A nanobody against an intraflagellar transport protein 22 homolog

The target, an intraflagellar transport protein 22 homolog from Aculeata, or possibly one domain of it: MQALKLVVIGPLESGKTTVSNFLADASEIPYNYHPTYGVRILEAEAQGIIVNNKTISKDIEIWDCSGDYKFKTCWPAIRKDLHGVMLIYNAKKQNCLKEMQEFYDYFVTQTKLGPDMCVIFCYDPDRILSELPKSISSTFPKVSHVRCDIEESANKLQADFRLFLSSLMTKMQDYLDQEENTILTDNILFAK

The starting binder, a nanobody of 126 residues: QVQLQESGGGLVMTGGSLRLSCAVSGRTSSVFFMAWFRQAPGKEREFVSGMGWIDGTTYSADSVKDRFTISRDKTKNTVYLQMNSLKPEDTAVYYCAARGGIFTEENRGPDYYDYWGQGTQVTVSS

Co-folded model of the target and the binder:
Amino acid sequence: MQALKLVVIGPLESGKTTVSNFLADASEIPYNYHPTYGVRILEAEAQGIIVNNKTISKDIEIWDCSGDYKFKTCWPAIRKDLHGVMLIYNAKKQNCLKEMQEFYDYFVTQTKLGPDMCVIFCYDPDRILSELPKSISSTFPKVSHVRCDIEESANKLQADFRLFLSSLMTKMQDYLDQEENTILTDNILFAK
Amino acid sequence: QVQLQESGGGLVMTGGSLRLSCAVSGRTSSVFFMAWFRQAPGKEREFVSGMGWIDGTTYSADSVKDRFTISRDKTKNTVYLQMNSLKPEDTAVYYCAARGGIFTEENRGPDYYDYWGQGTQVTVSS
Repeated sequence: MQALKLVVIGPLESGKTTVSNFLADASEIPYNYHPTYGVRILEAEAQGIIVNNKTISKDIEIWDCSGDYKFKTCWPAIRKDLHGVMLIYNAKKQNCLKEMQEFYDYFVTQTKLGPDMCVIFCYDPDRILSELPKSISSTFPKVSHVRCDIEESANKLQADFRLFLSSLMTKMQDYLDQEENTILTDNILFAK
Repeated sequence: QVQLQESGGGLVMTGGSLRLSCAVSGRTSSVFFMAWFRQAPGKEREFVSGMGWIDGTTYSADSVKDRFTISRDKTKNTVYLQMNSLKPEDTAVYYCAARGGIFTEENRGPDYYDYWGQGTQVTVSS
């Protein structure tokens, strides 16, 4: 069975590695770690995913990607066949909107993913924000925008992650069905 | 895509109760959160109550949390809003709405919802 490919991307020092380690933690050290060109690939099995009213387990790959633009030449390989995007910014660096837009455009807009196959995490371990930035929410209104606080809200973060994975699995099945129908239609048109 | 159909609105006396229904049809895989909004004449749509479609977690505006209860019947793809102890200020058109992503407190605005019903009128008389 093919693992669910999740790309984690965001500005430098956004908390990507901390969040990725937490979500992939199966108490193993080391994981199947394959660093290439600014990417860390974490393998885990996610539990409690709901598809068609059934609870399932799914193998996942979390691609923890550097936000350093010197690795831009690796981005085509990173986004190939991705199923979901986790876009992370740091609460202390709220002037990141232009960078967030650039990541979203490349990894979501230019792919077959919809906005509901992306989630924006606000990494706020010190709980400095009373509310999430409206500038981010206004720019990405159809993208889920959640606070990420591993210390105080670990159960909430895991629950949101499971719901996100459930959404991805459900949408991926629908996408695969639509892609199959499109291929059949395109083959008919090409035969003309 | 997703079609939403509200029913159950009407005229009721102050202190009375109504139960609104929202039937969900079409591509239900595009629905992860359901909400009720309301719009009184001359006012903007405001969030009333919502529910995660998969996990059943509920959310309510402070003004209604003690009186209104959201629920679902997954076998019928239907969301309900039980409205008790109705007041004249509850008079509005009530809308059912749906979105494909998970809900947070930041997603209480109407701009975050992809699918809308046509609305059902609720009138609470003195």

Residues are numbered sequentially along each chain, not by an antibody convention. All structures and effects on binding described here are computed rather than measured.

The site on the target combines a helical face, running from D160 through L163, S166 and S167 to K171 and D174, with a neighbouring stretch of loop and strand from P141 to R147. At the start, the binder's CDR1 lies against the helix, and CDR2 reaches target I50 and L163. CDR3 follows the loop and strand, with its I102 bridging to the helix.

The first design makes the replacement F32I in CDR1, where the phenylalanine rests on target S166 and S167. The modelled interface improves greatly, and this becomes the working design. I32 lies against target S167 and K171, while binder I54 gains contact with S166 and binder R99 forms a hydrogen bond to target S144. A compact aliphatic group probably fits the helix better than a broad ring, letting the other loops settle.

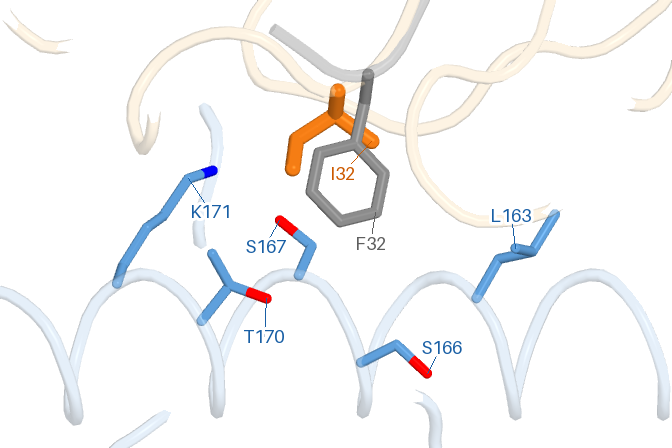
F32I beside target L163, S166, S167, T170 and K171, with the old side chain in gray, the new one in orange and the target's residues in blue. Only one of the repeated predictions is pictured each time, with dashes for its possible hydrogen bonds; the text counts only contacts that most of the models share.

The next design combines G52I in CDR2 with G100I in CDR3. G52 has no stable contact with the target, while the backbone of G100 is hydrogen-bonded to target K171. The result is far inferior by the score, and both replacements are dropped. No reliable bound arrangement is predicted. Glycine permits tight packing and backbone angles that isoleucine resists, so either change could distort a loop.

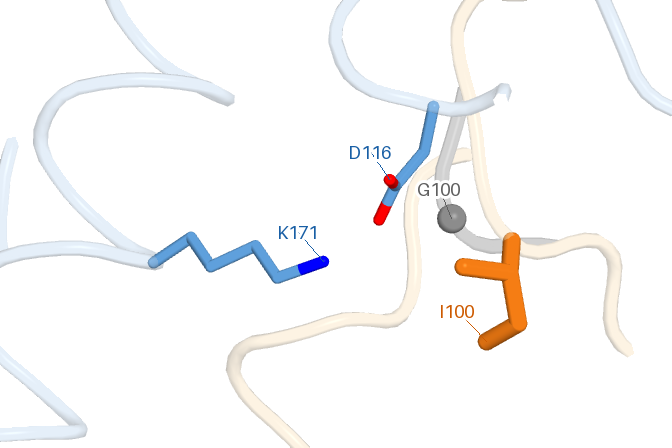
G100I with target D116 and K171.

I54V removes a carbon from a CDR2 side chain that contacts target I50, S166 and S167. The modelled interface deteriorates, so isoleucine stays. Valine still reaches target I50 but loses both serines, and binder I32 slips off target K171. The smaller residue seems unable to span the distance from strand to helix.

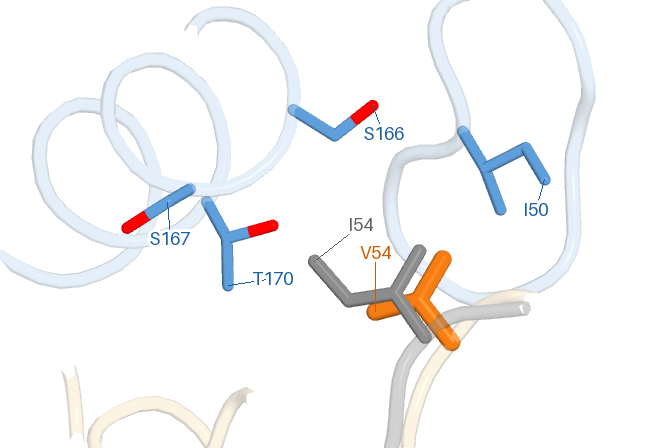
I54V among target I50, S166, S167 and T170.

In CDR3, R99K exchanges one positive side chain for another where the arginine donates a hydrogen bond to target S144. By the score the design is essentially unchanged, and it is not adopted. Lysine only grazes S144, but binder N107 and D111 gain hydrogen bonds to target H145 and K142 respectively, which may make up the difference.

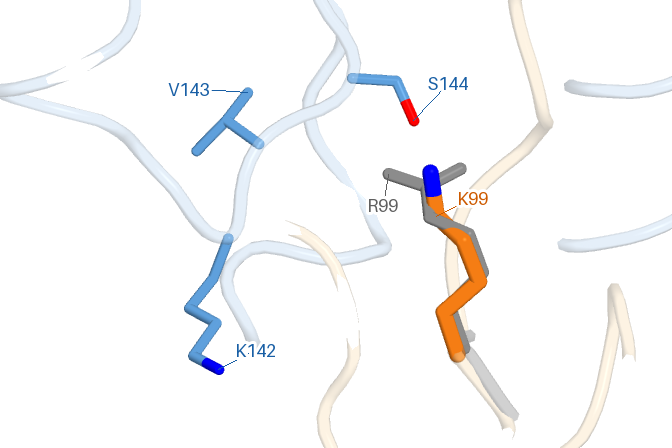
R99K next to target K142, V143 and S144.

Y113R replaces a CDR3 tyrosine that meets target K142 through a backbone hydrogen bond. Here the modelled interface deteriorates sharply, and the tyrosine is retained. The variant cannot be placed on the target with confidence. Since arginine offers the same backbone, the contact does not explain the loss. The ring may support the fold of CDR3, or a positive charge may be unwelcome near the target's lysine.

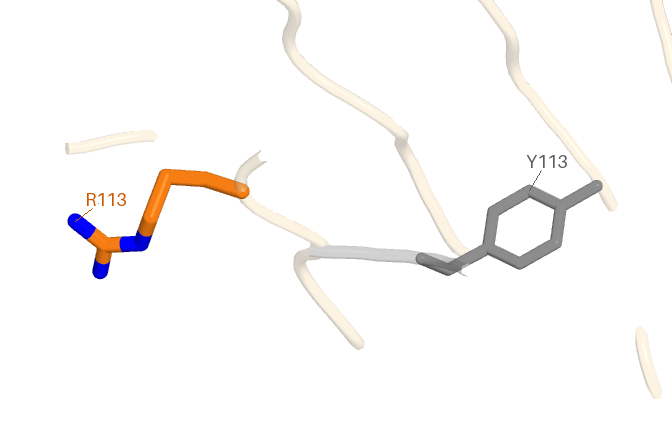
Y113R laid onto the earlier design's pose, with no target residue close enough to be drawn.

G100L and D111E are then made together in CDR3. G100 has its backbone bond to target K171, and D111 only brushes target P141 and K142. The pair is superior by the score and enters the working design. L100 keeps the bond and adds side-chain contact with target D116, while E111 pairs backbone to backbone with K142. Elsewhere, binder I102 reaches target V119, E106 forms a salt bridge with target K156, and N107 bonds to the backbone of target H145, although binder Y113 gives up its bond to K142. CDR3 appears better seated, but the gain cannot be assigned to either replacement alone.

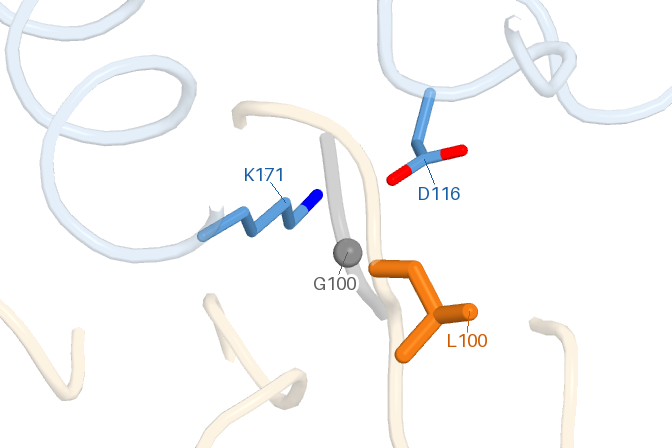
G100L with target D116 and K171.

Another design pairs I54L with N107S. I54 contacts target I50, L163 and S166, and N107 lies against target H145, bonded to its backbone. The modelled interface holds about level, and the working design stands. Of those contacts, leucine keeps only S166 and serine keeps none, and the salt bridge to target K156 disappears. However, binder D55 takes up target L163, E106 bonds to target S137, and Y112 meets target P141. The neighbours apparently compensate.

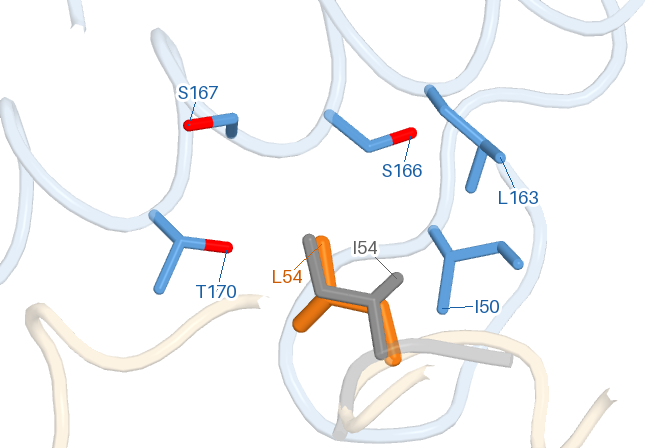
I54L among target I50, L163, S166, S167 and T170.

S30T adds a methyl group to a CDR1 serine in faint contact with target K171. It makes no appreciable difference by the score and is set aside. Threonine skims target K171 and D174 without engaging either, as might be expected at the rim of an interface.

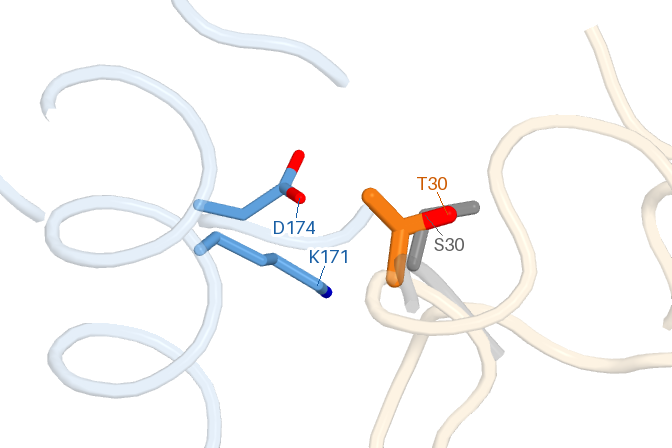
S30T near target K171 and D174.

I32D, I54M, I102Q and F103W together alter all three loops. I32 rests on target S167 and K171, and I54 on I50, L163 and S166. I102 sits among target V119, D160, L163 and F164, with a backbone bond to S144, while F103 has only marginal contact with L163. The design is greatly inferior by the score and is discarded. It yields no dependable model of the complex. Burying an amide or a carboxylate in place of isoleucine is a plausible cause, since polar groups must shed water to enter such sites, but no single replacement can be blamed.

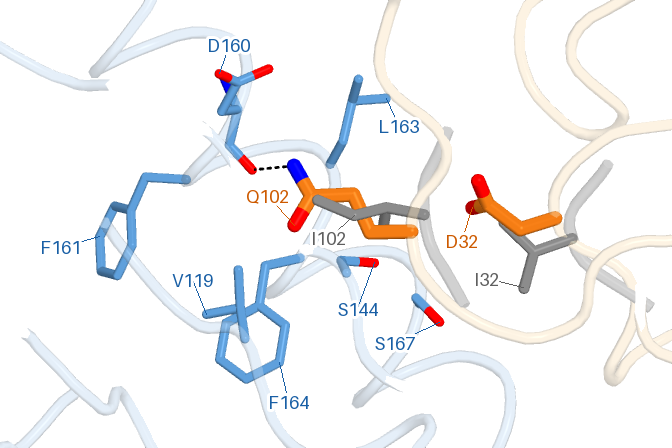
I102Q and I32D with target V119, S144, D160, F161, L163, F164 and S167.

The following design carries I54F, T104K, E111F and Y112T. I54 again spans target I50 and the helix, T104 lies on target V146, E111 pairs with the backbone of K142, and Y112 covers target S137 and V143. The modelled interface deteriorates severely, and none of the replacements is kept. The bound position becomes uncertain. Larger side chains at binder positions 54 and 104 could crowd the target, and threonine cannot cover as much surface as tyrosine, though these effects remain unseparated.

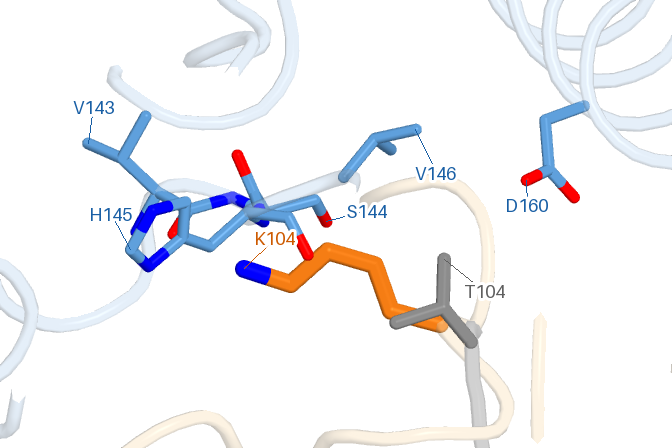
T104K laid onto the earlier design's pose, with target V143, S144, H145, V146 and D160.

L100I exchanges isomers at a position whose side chain contacts target D116 and whose backbone bonds to K171. The variant proves far inferior by the score, so leucine remains. I100 has no lasting contact with the target. Binder I32 also loses target K171, R99 loses S144, and I102 shifts from V119 toward S144 and V146. Isoleucine branches right beside the backbone, unlike leucine or glycine, and probably forces a less suitable loop shape. This may also have contributed to the earlier result with G52I and G100I.

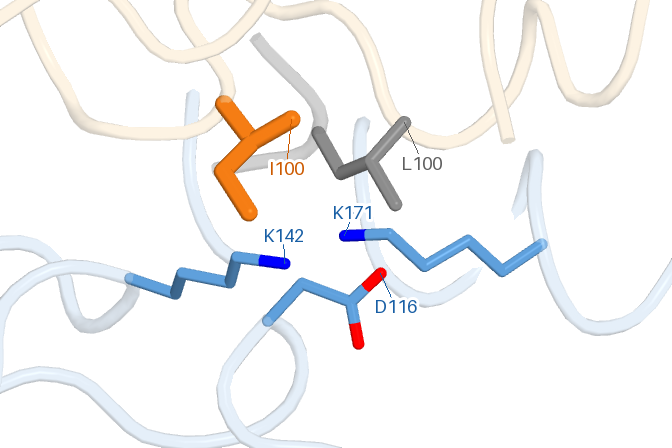
L100I with target D116, K142 and K171.

W53L, R99K, Y113F and D114N come next as a group. Binder W53 has no persistent target contact, R99 bonds to target S144, Y113 lightly touches target K142, and D114 lies against that same lysine. The modelled interface improves, and the whole group passes into the working design. Each new residue behaves much like its predecessor, including K99, which keeps the bond to S144. The contacts therefore leave the gain unexplained. R99K alone was neutral in an earlier design, which hints that the benefit lies in the other replacements or in the combination.

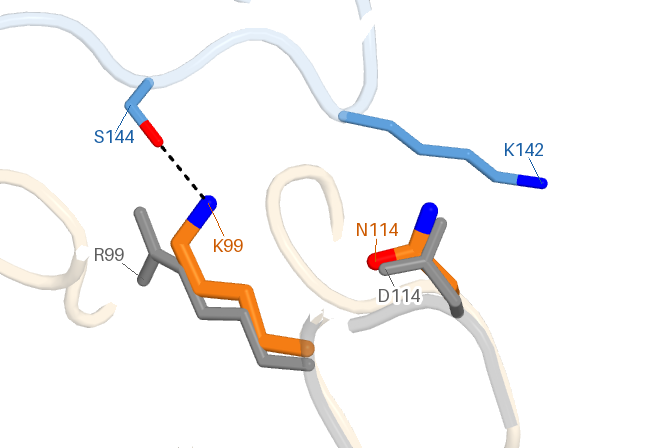
R99K and D114N beside target K142 and S144.

F113I and N114L put aliphatic side chains near target K142, which F113 grazes and N114 rests against. This design is much inferior by the score and is not carried forward. L114 still contacts the lysine, but I113 does not. Binder K99 and E111 lose their hydrogen bonds to target S144 and S137, and I102 leaves target V119. Such scattered losses suggest a shift in CDR3, perhaps for want of the ring at position 113, although N114L may share the responsibility.

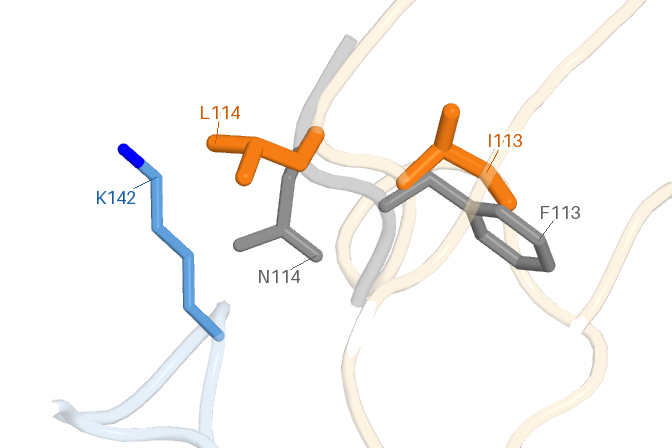
N114L and F113I with target K142.

D55L is tested with F113Q. The CDR2 aspartate makes only glancing contact with target I50 and L163, as the phenylalanine does with K142. Again the modelled interface deteriorates substantially, leaving the working design as it was. The nanobody adopts a different pose, with L55 against target V51 and Q173 and with Q113 out of steady contact. The new hydrophobic residue may favor another patch, or loss of the ring may loosen CDR3.

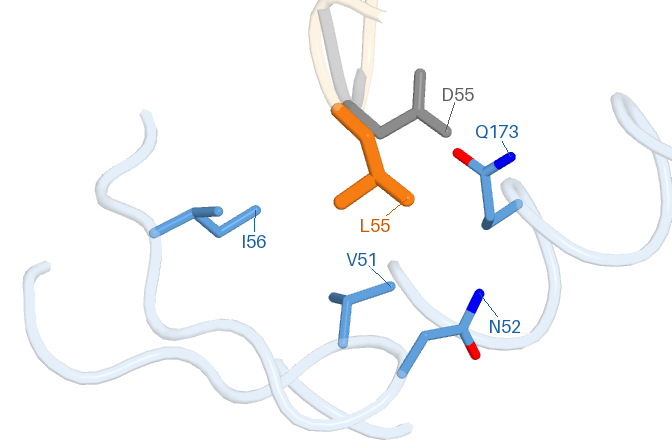
D55L with target V51, N52, I56 and Q173, the old binder laid onto the new pose.

E106K reverses the charge of a CDR3 residue lying against target L132. By the score it is far inferior, and glutamate is kept. No convincing complex emerges. Target R147 and K156 are nearby, and E106 formed a salt bridge with K156 in an earlier model, so repulsion between positive groups is a likely reason.

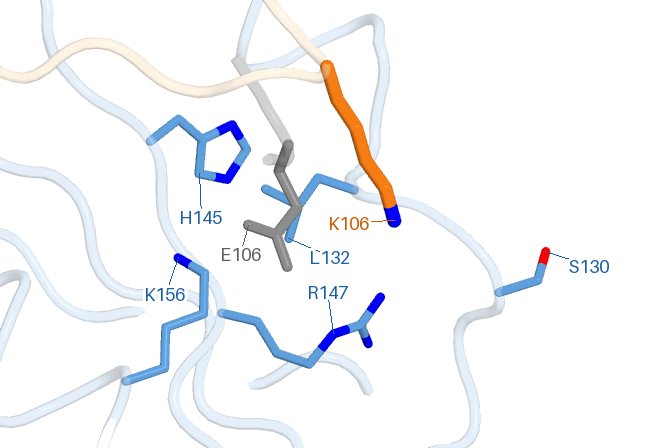
E106K near target S130, L132, H145, R147 and K156.

The best design overall carries F32I, W53L, R99K, G100L, D111E, Y113F and D114N. It is far superior to the start by the score, and its interface is predicted with confidence.

Its sequence: QVQLQESGGGLVMTGGSLRLSCAVSGRTSSVIFMAWFRQAPGKEREFVSGMGLIDGTTYSADSVKDRFTISRDKTKNTVYLQMNSLKPEDTAVYYCAAKLGIFTEENRGPEYFNYWGQGTQVTVSS

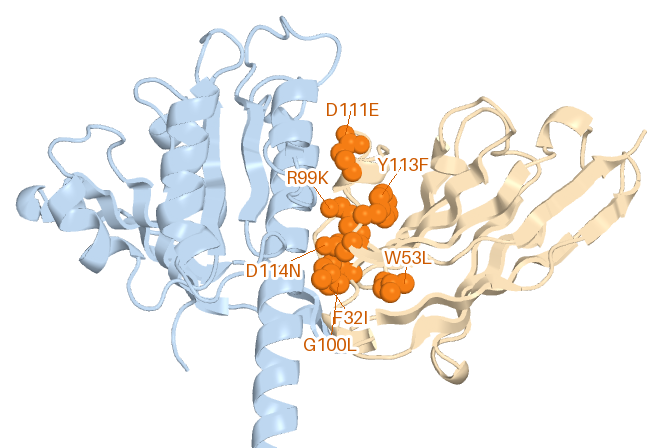
The whole final complex, with the target in pale blue, the binder in pale orange and the side chains that differ from the start as orange spheres.

The predictions favor a binder that meets the target's helix with aliphatic side chains of well-matched size. Isoleucine at binder position 32, against target S167 and K171, has the clearest support. Position 54 prefers isoleucine to the smaller valine, with leucine tolerated in one combination. Isoleucine at 102 occupies the largely hydrophobic patch of target V119, L163 and F164, though it was never varied alone. At 100, leucine reaches target D116 while preserving the backbone bond to K171.

Along the target's loop and strand from K142 to V146, the models favor hydrogen bonds, many involving backbone atoms, from binder K99, I102, T104, N107 and E111, with Y112 packed alongside. Position 106 favors glutamate over lysine, and position 113 appears to need an aromatic ring despite its slight contact with the target. The predictions argue against isoleucine at 100, positive charge at 106 or 113 and, less certainly, polar residues at 32 and 102.